Q: The target is the formyl transferase domain-containing protein PurU: MRILSPNFVWRFPNRIINIHPSLLPAFPGALAYEQAYERGTKIIGVTAHYVTENLDQGPIIFQDSFKVSPDDTLESIKGSGKKLEANTLLRAAKMHLTNKLDVRWRKVHTKSK

The starting minibinder is: SLEEERRRRVKVIWNNPDFAKMSDRQKMRIGNAVERALKADPELGGQVSVEIIPERTSIIFYQRRLRPGESQ

Modelled complex:
């Protein structure tokens, strides 16, 4: 995981979206799929959020998930996660680019109109 | 205006360790697929571009207005 400098983040407030491979706030930081697999969670997901200077703590835009089956391995979970990451990225980018989001008090709200 | 165009731009950083292991070609294929999906969306009206920065572990997307003759 790469941490952006505070100066870079401050120049682009609410214009930088990160895709994190967990249902934040669960499993922040590195190796999130491995953490979820090791803990035996039955639902694994992905979070799109705006980047701030605080790692993995920016306002959440969109989350999605899949259920773990008894036959899943770490590798199959990572494969399913990769597909979900791409779709989560598309959804979050579209919501931002279509001006559907409003950030207030460190939270993302969907605009009513 | 330049401020209005800047507001419609977004950079997406994909800091997943598995993404960092992908080749530049794989990253470009993903970026192109995302760009195609966004360009097909009627709300965006085909006014989207995706910029891939090969030296990074991330993909940056943003919307910009195209100049006449710039895209086909």
């Amino acid at each position: 995981m790469r941490i952006l400098s505070p100066n870079f983040v401050w120049r682009f407030p609410n214009r930088i979206i990160n895709i994190h491979p967990s249902l934040l706030p669960a499993f922040p930081g590195a190796l999130a799929y491995e953490q979820a697999y090791e803990r035996g969670t039955k639902i694994i997901g992905v979070t799109a959020h705006y980047v701030t200077e605080n790692l993995d703590q920016g306002p959440i835009i969109f989350q999605d998930s899949f259920k773990v089956s008894p036959d899943d391995t770490l590798e199959s979970i990572k494969g399913s996660g990769k597909k979900l990451e791409a779709n989560t990225l598309l959804r979050a980018a579209k919501m931002h680019l279509t001006n559907k989001l409003d950030v207030r008090w460190r939270k993302v709200h969907t605009k009513s109109k | 205006s330049l401020e209005e165009e800047r507001r419609r731009r977004v950079k997406v950083i994909w800091n997943n360790p598995d993404f960092a292991k992908m080749s530049d070609r794989q990253k470009m294929r993903i970026g192109n697929a995302v760009e195609r999906a966004l360009k097909a969306d009627p709300e965006l009206g085909g006014q989207v571009s995706v910029e891939i920065i090969p030296e990074r572990t991330s993909i940056i997307f943003y919307q910009r207005r195209l100049r006449p003759g710039e895209s086909q």

A: All structures and binding changes discussed here are computed predictions, not measurements.

Q: With the starting binder as the template, does p.Lys11Arg/p.Asp41Lys raise, lower or preserve binding?

A: It lowers predicted binding. In the template, binder Lys11 pairs its backbone with target Arg15 and Ile17, while binder Asp41, in a loop, forms a salt bridge with target Lys94. The variant cannot be placed reliably, so its contacts are unknown. Lysine at 41 could repel target Lys94, but neither mutation is tested alone.

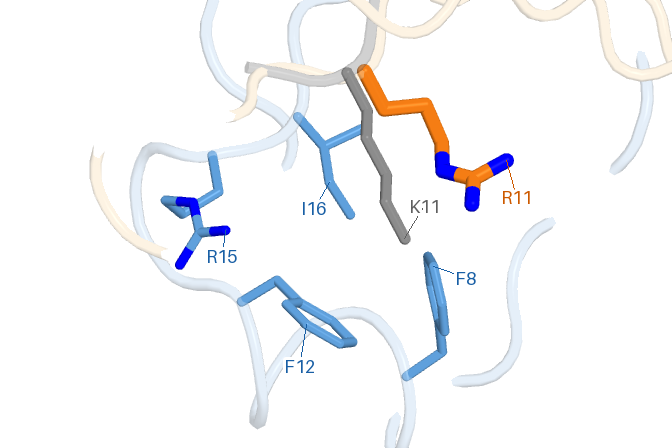
Binder p.Lys11Arg is shown with the old side chain gray, the new one orange, and target Phe8, Phe12, Arg15 and Ile16 blue. In every panel, a dashed line is a polar contact in that particular model; the text counts only contacts that most of the models share.

Q: Does the p.Glu43Asp design gain or lose affinity?

A: Neither; predicted affinity is about the same, and the template stays. The binder's loop residue Glu43 rests against target Thr98 and forms a salt bridge with target Lys100. The shorter aspartate pairs with target Lys94 instead, and binder Val12 loses contact with target Ile17. One salt bridge plausibly substitutes for the other.

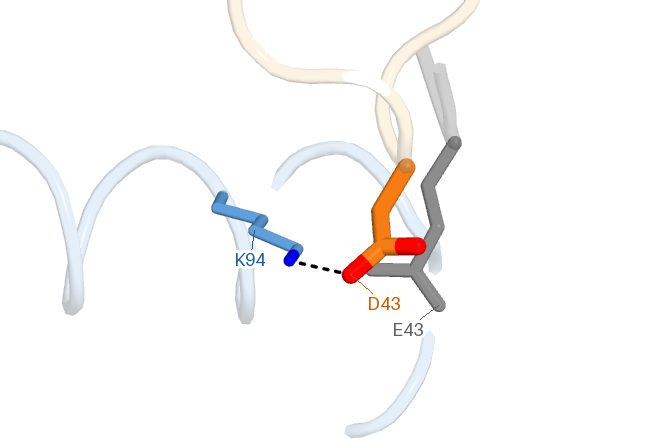
Binder p.Glu43Asp appears beside target Lys94, with the old binder overlaid on the new pose.

Q: Is p.Arg9Gly/p.Asp41Asn likely to hurt the interaction?

A: Yes, it is predicted to hurt. Binder Arg9, in the first strand, makes a backbone hydrogen bond to target Arg15, and binder Asp41 pairs with target Lys94. No dependable arrangement emerges for the variant. Glycine may loosen the strand, and neutral asparagine cannot form the salt bridge, so either could contribute.

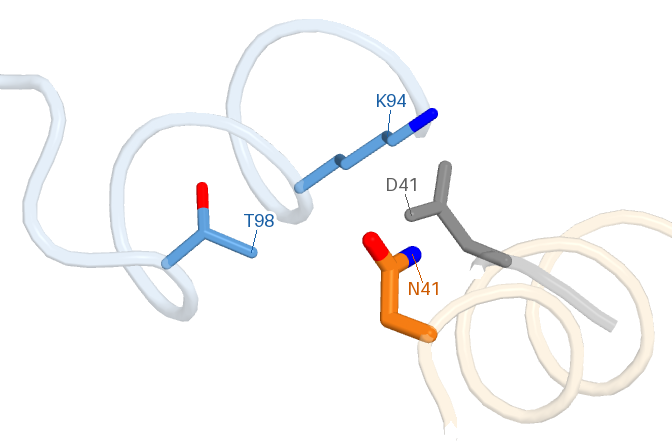
Binder p.Asp41Asn is shown with target Lys94 and Thr98.

Q: What does p.Val12Ala/p.Leu44Arg do to binding?

A: It lowers computed binding. Binder Val12 sits against target Ile17, Ile19 and Leu89, and the binder's loop residue Leu44 against target Leu97 and Thr98. Where this variant sits is uncertain. Alanine would fill less of a hydrophobic patch and arginine would bring charge to a largely nonpolar contact, though their effects cannot be separated.

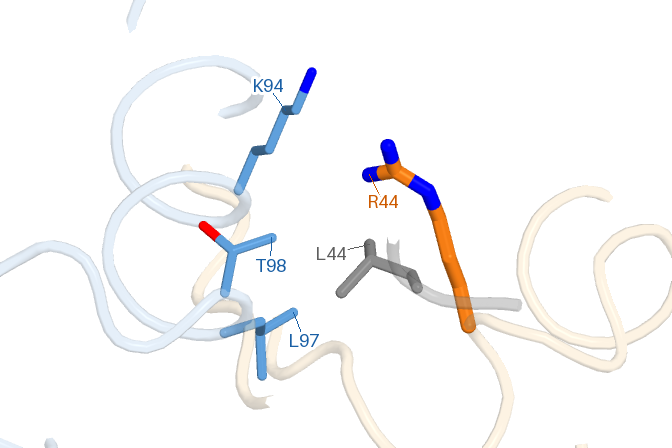
Binder p.Leu44Arg is overlaid on the earlier pose, near target Lys94, Leu97 and Thr98.

Q: Does p.Val34Ile gain or lose affinity against the template?

A: It gains predicted affinity and becomes the template. Binder Val34, in the third helix, lies against target Leu90. Isoleucine only grazes target Leu89 and Leu90, but binder Ile59 now meets target Leu89. The benefit may come from a small adjustment in neighbouring packing, since the new side chain's own contacts hardly explain it.

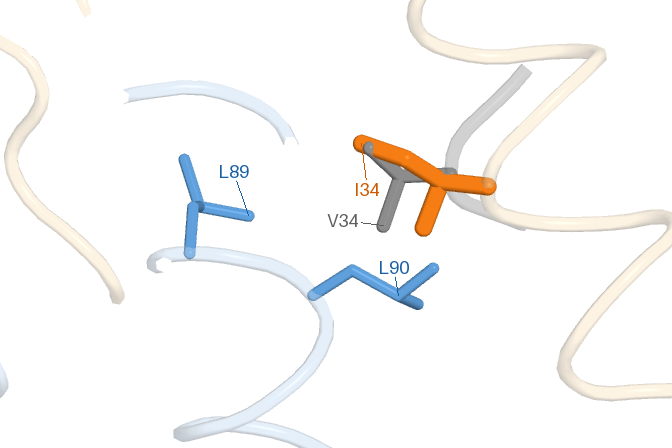
Binder p.Val34Ile is shown with target Leu89 and Leu90.

Q: Would p.Asn15His/p.Ile53Val harm the interaction?

A: Yes, the modelled interaction weakens. In this template, neither binder strand residue has a lasting target contact. Binder His15 brushes target Met1, Asn18 and Ile19, while binder Val53 stays unengaged. The binder shifts: its Arg7 gains a backbone hydrogen bond to target Arg15, but its Val12 and Ile59 lose target Ile19 and Leu89, respectively. That lost packing may account for the decline.

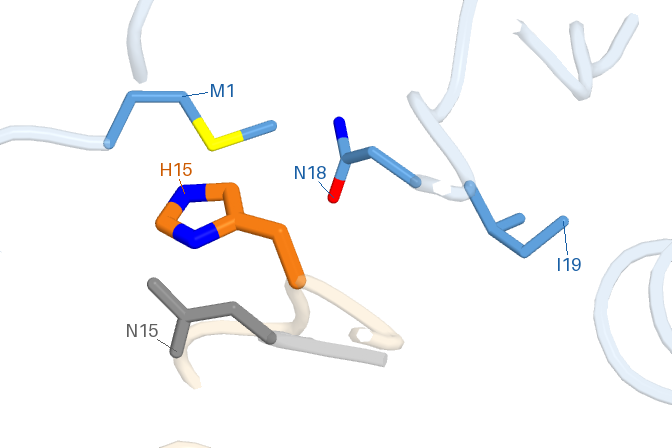
Binder p.Asn15His appears with target Met1, Asn18 and Ile19.

Q: Does p.Ile34Val/p.Leu66Phe raise, lower or preserve binding?

A: It lowers predicted binding. Binder Val34 settles back against target Leu90, and binder Ile59 loses target Leu89. Binder position 66, in a loop, has no persistent contact with either side chain. This looks like the earlier gain being undone, although the phenylalanine may also matter.

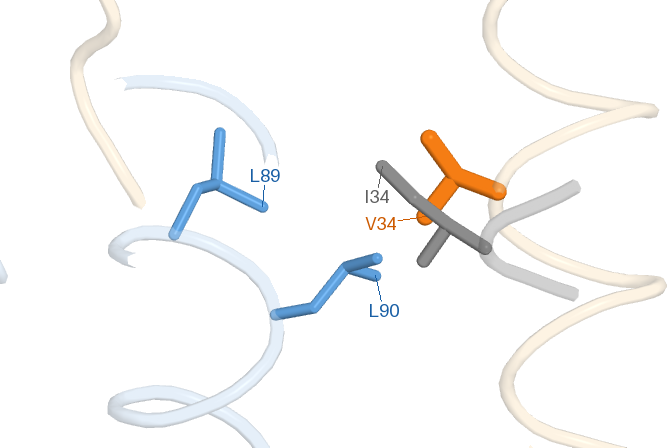
Binder p.Ile34Val is shown beside target Leu89 and Leu90.

Q: Does the p.Gln26Glu/p.Gln63Ile design gain or lose affinity?

A: It gains a great deal of predicted affinity, and both mutations join Ile34 in the template. Binder position 26, in the third helix, has no stable target contact before or after. In the binder's third strand, the previously unengaged position 63 now puts isoleucine against target Leu97. Covering that leucine with a nonpolar side chain is a plausible cause, though the mutations arrive together.

Elsewhere, binder Arg9 gains a backbone hydrogen bond to target His96, and binder Lys11 and Ile34 reach target Ile16 and Ala86, respectively. Binder Ile59 gives up target Leu89, and binder Phe61 gives up target Ala93 and Leu97.

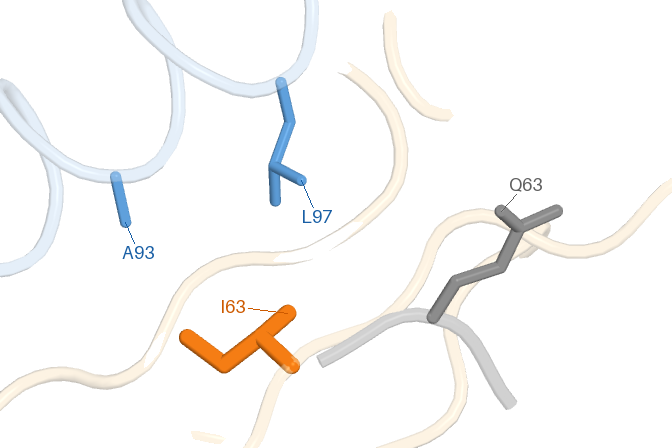
Binder p.Gln63Ile appears with target Ala93 and Leu97, with the old binder overlaid on the new pose.

Q: Is p.Trp14Arg likely to hurt?

A: No, the predicted interaction is about the same, so the template keeps tryptophan. Binder Trp14, in the first strand, hydrogen-bonds to target Glu85 and lies against target Glu85, Ala86 and Leu89. Arginine keeps all that packing except the alanine, forms a salt bridge with target Glu85 and hydrogen-bonds to the backbone of target Lys82. Its long, charged side chain seems to compensate for the ring.

Binder Asn15 also gains backbone pairing with target Ile19, and binder Pro17 meets target Leu31, but binder Asp18 approaches the like-charged target Glu34.

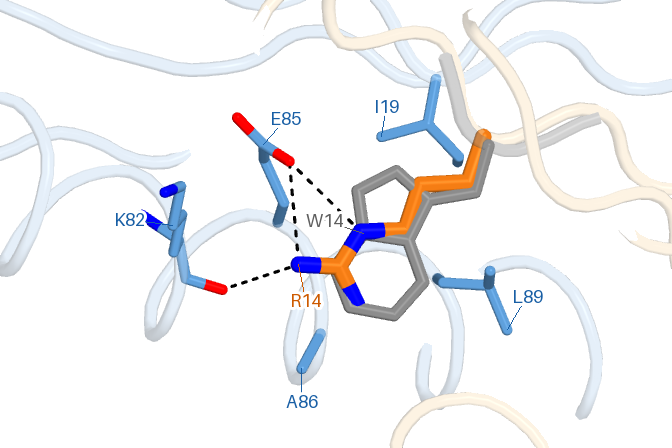
Binder p.Trp14Arg is shown among target Ile19, Lys82, Glu85, Ala86 and Leu89.

Q: How does p.Glu43Ile/p.Arg65Lys affect binding?

A: It preserves computed binding and is not carried forward. Binder Ile43 keeps contact with target Thr98 but loses the glutamate's contact with target Lys94 and salt bridge with target Lys100, suggesting that this bridge is dispensable. In the binder's third strand, Lys65 does what Arg65 does, leaning on target Leu97 and hydrogen-bonding to its backbone.

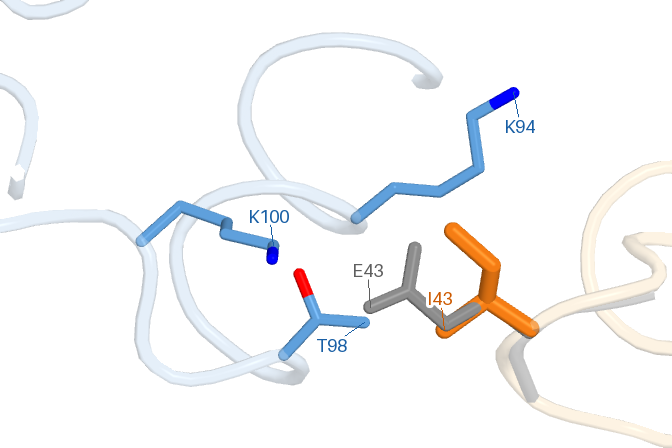
Binder p.Glu43Ile appears with target Lys94, Thr98 and Lys100.

Q: Does p.Ile63Gln/p.Arg65Lys gain or lose affinity?

A: It loses a great deal of predicted affinity. Binder Gln63 only skims target Leu97, and binder Lys65 no longer holds it. Binder Arg7, Arg9 and Lys11 also lose contacts with target Asn99, His96 and Ile16, respectively. New contacts, including binder Leu44 on target Leu97, do not make up the difference. Because lysine at 65 is tolerated in the previous design and binder Glu26 is still present, losing the isoleucine is the likeliest cause.

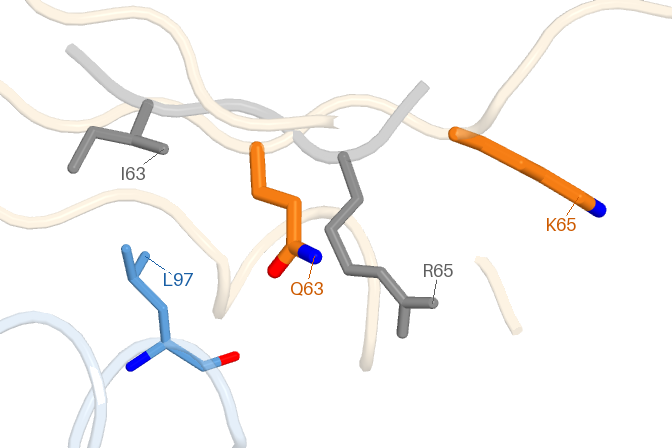
Binder p.Ile63Gln/p.Arg65Lys is shown by target Leu97, with the old binder overlaid on the new pose.

Q: Would p.Ile34Leu weaken the interaction?

A: No, it is expected to stay about the same, and the template is unchanged. Binder Leu34 keeps the isoleucine's contacts with target Ala86 and Leu90 and adds target Leu89. This nonpolar helix face appears to accept either shape without rewarding the extra contact.

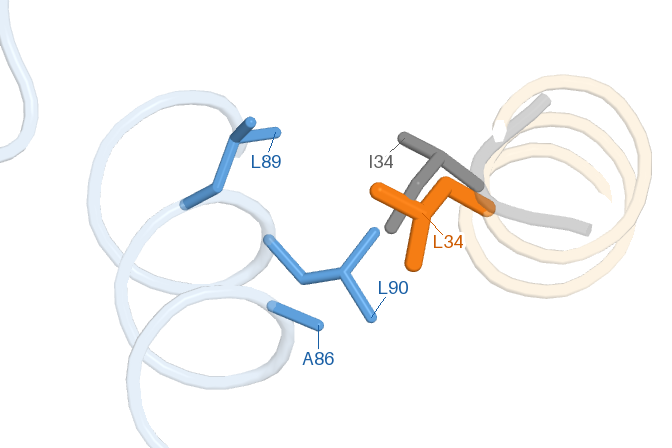
Binder p.Ile34Leu is shown with target Ala86, Leu89 and Leu90.

Q: Does p.Glu35Lys raise, lower or preserve binding?

A: It preserves predicted binding and is not adopted. Binder position 35, in the third helix, makes no sustained target contact as glutamate or lysine, which probably explains why reversing its charge matters so little.

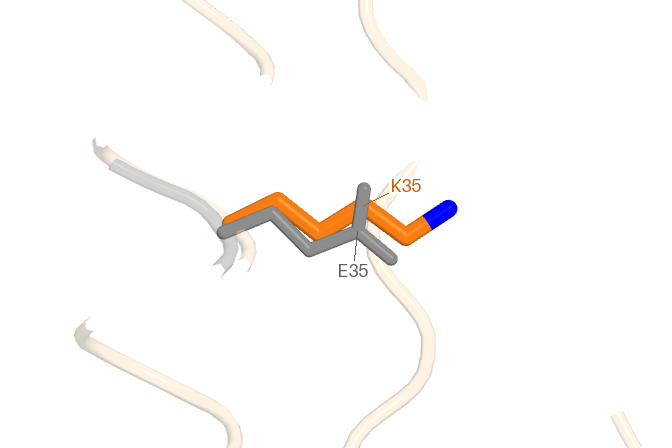
Binder p.Glu35Lys is shown with no target residue near enough to draw.

Q: Is affinity gained or lost with p.Ile34Leu/p.Glu43Tyr?

A: Neither; modelled affinity is conserved, and the template stays. Binder Leu34 again adds target Leu89, and binder Trp14 picks up target Lys82. Binder Tyr43 makes only glancing contact with target Thr98 and lacks the salt bridge to target Lys100, another sign that glutamate is optional here.

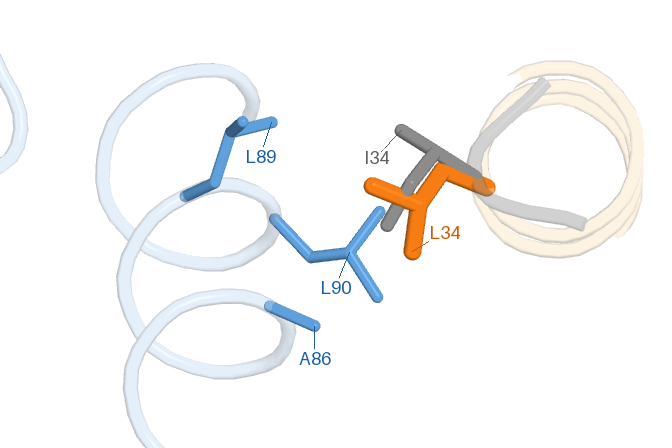
The binder's p.Ile34Leu mutation appears beside target Ala86, Leu89 and Leu90.

Q: Is p.Ile34Val on its own likely to hurt?

A: No, the predicted interaction holds, though the template keeps isoleucine. Binder Val34 retains target Leu90 and loses target Ala86. Isoleucine's earlier advantage therefore seems to depend on context. It coincides with binder Ile59 touching target Leu89, a contact this template already lacks.

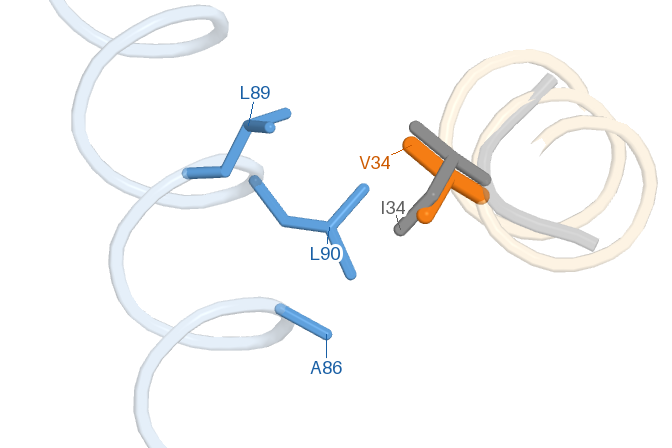
Binder p.Ile34Val is shown with target Ala86, Leu89 and Leu90.

Q: What happens to binding with p.Arg6Met/p.Arg7Gln?

A: Computed binding is preserved, with no change of template. In the binder's first helix, Arg6 lies against target Arg15 and makes a backbone hydrogen bond to target His96, whereas methionine contacts target Phe12 and Arg15. Binder Arg7 hydrogen-bonds to target Asn99 but sits near the like-charged target Lys111. Glutamine still touches that asparagine and bonds to the backbone of target His96. These exchanges appear to balance.

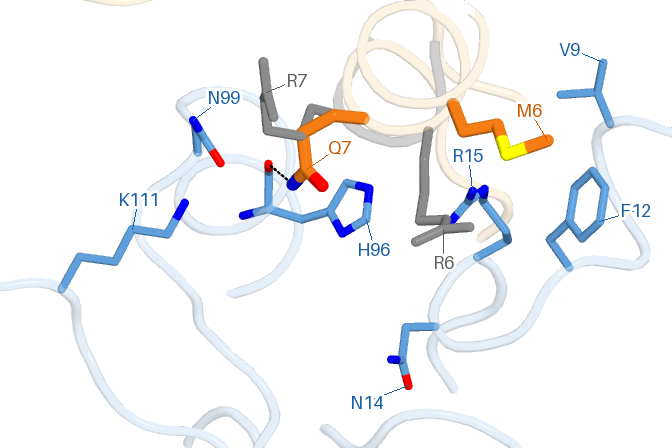
Binder p.Arg6Met/p.Arg7Gln appears among target residues including Phe12, Arg15, His96, Asn99 and Lys111.

Q: Does the p.Arg6Phe/p.Asp41Glu design gain or lose affinity?

A: Neither; predicted affinity is similar, so the template stands. Binder Phe6 nestles against target Leu4, Phe8, Phe12 and Arg15 but lacks the bond to target His96. Binder Arg7 loses both its bond to target Asn99 and its proximity to target Lys111. Binder Glu41 keeps the salt bridge with target Lys94. Added nonpolar contact may simply offset the lost hydrogen bonds.

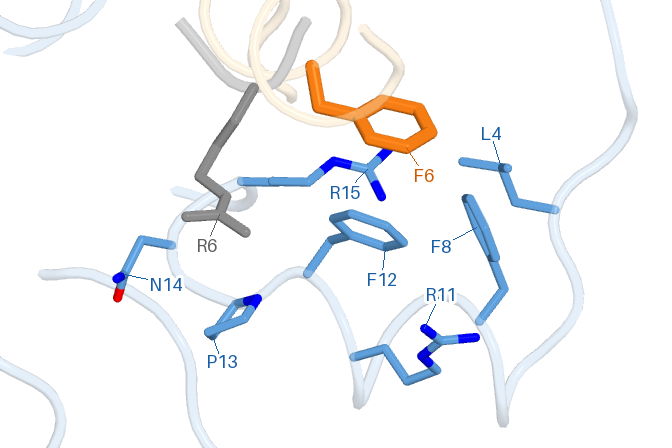
Binder p.Arg6Phe is shown with target residues including Leu4, Phe8, Phe12 and Arg15.

Q: Would p.Arg7Tyr/p.Glu43Ile harm the interaction?

A: No, it is predicted to stay about level, and neither mutation is kept. Binder Tyr7 rests on target His96, leaving the arginine's neighbours, target Asn99 and Lys111. Binder Ile43 again holds only target Thr98. Both positions seem able to trade polar interactions for packing.

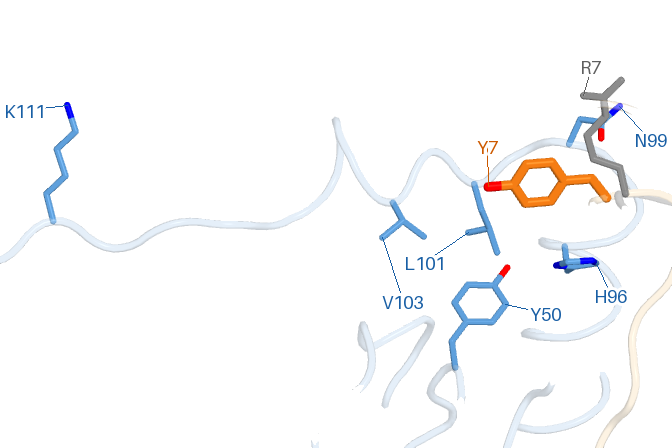
Binder p.Arg7Tyr appears with target residues including His96, Asn99 and Lys111.

Q: Which design is best overall?

A: The template carrying p.Gln26Glu/p.Val34Ile/p.Gln63Ile, which is predicted to bind far better than the start: SLEEERRRRVKVIWNNPDFAKMSDREKMRIGNAIERALKADPELGGQVSVEIIPERTSIIFYIRRLRPGESQ

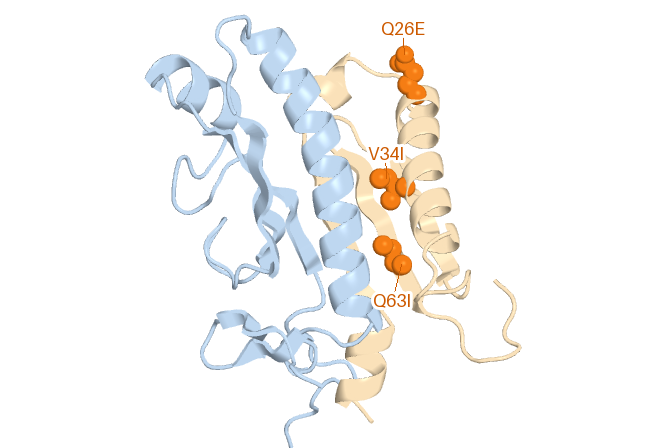
The whole final complex shows the target in pale blue and the binder in pale orange, with side chains that differ from the start as orange spheres.

Q: What does this target want from a binder?

A: The predictions favor a paired strand beside hydrophobic packing. Binder Lys11 and Ile13 pair their backbones along target Arg15, Ile17 and Ile19. Binder Val10, Val12 and Phe61 together cover target Ile17, Ile19, Leu89 and Leu97, while binder Ile34, Ala37 and Leu38 cover target Leu90. The strongest apparent preference is for nonpolar isoleucine over glutamine at binder position 63, against target Leu97.

With that in place, binder position 34 accepts valine, isoleucine or leucine, and position 14 accepts tryptophan or arginine facing target Glu85. The predictions also favor keeping an acid at binder position 41, opposite target Lys94, while binder positions 6, 7, 35 and 43 are permissive.

They argue against removing that acid, shrinking binder Val12, putting glycine in the first strand or placing arginine at binder position 44, although each of those warnings comes from paired mutations.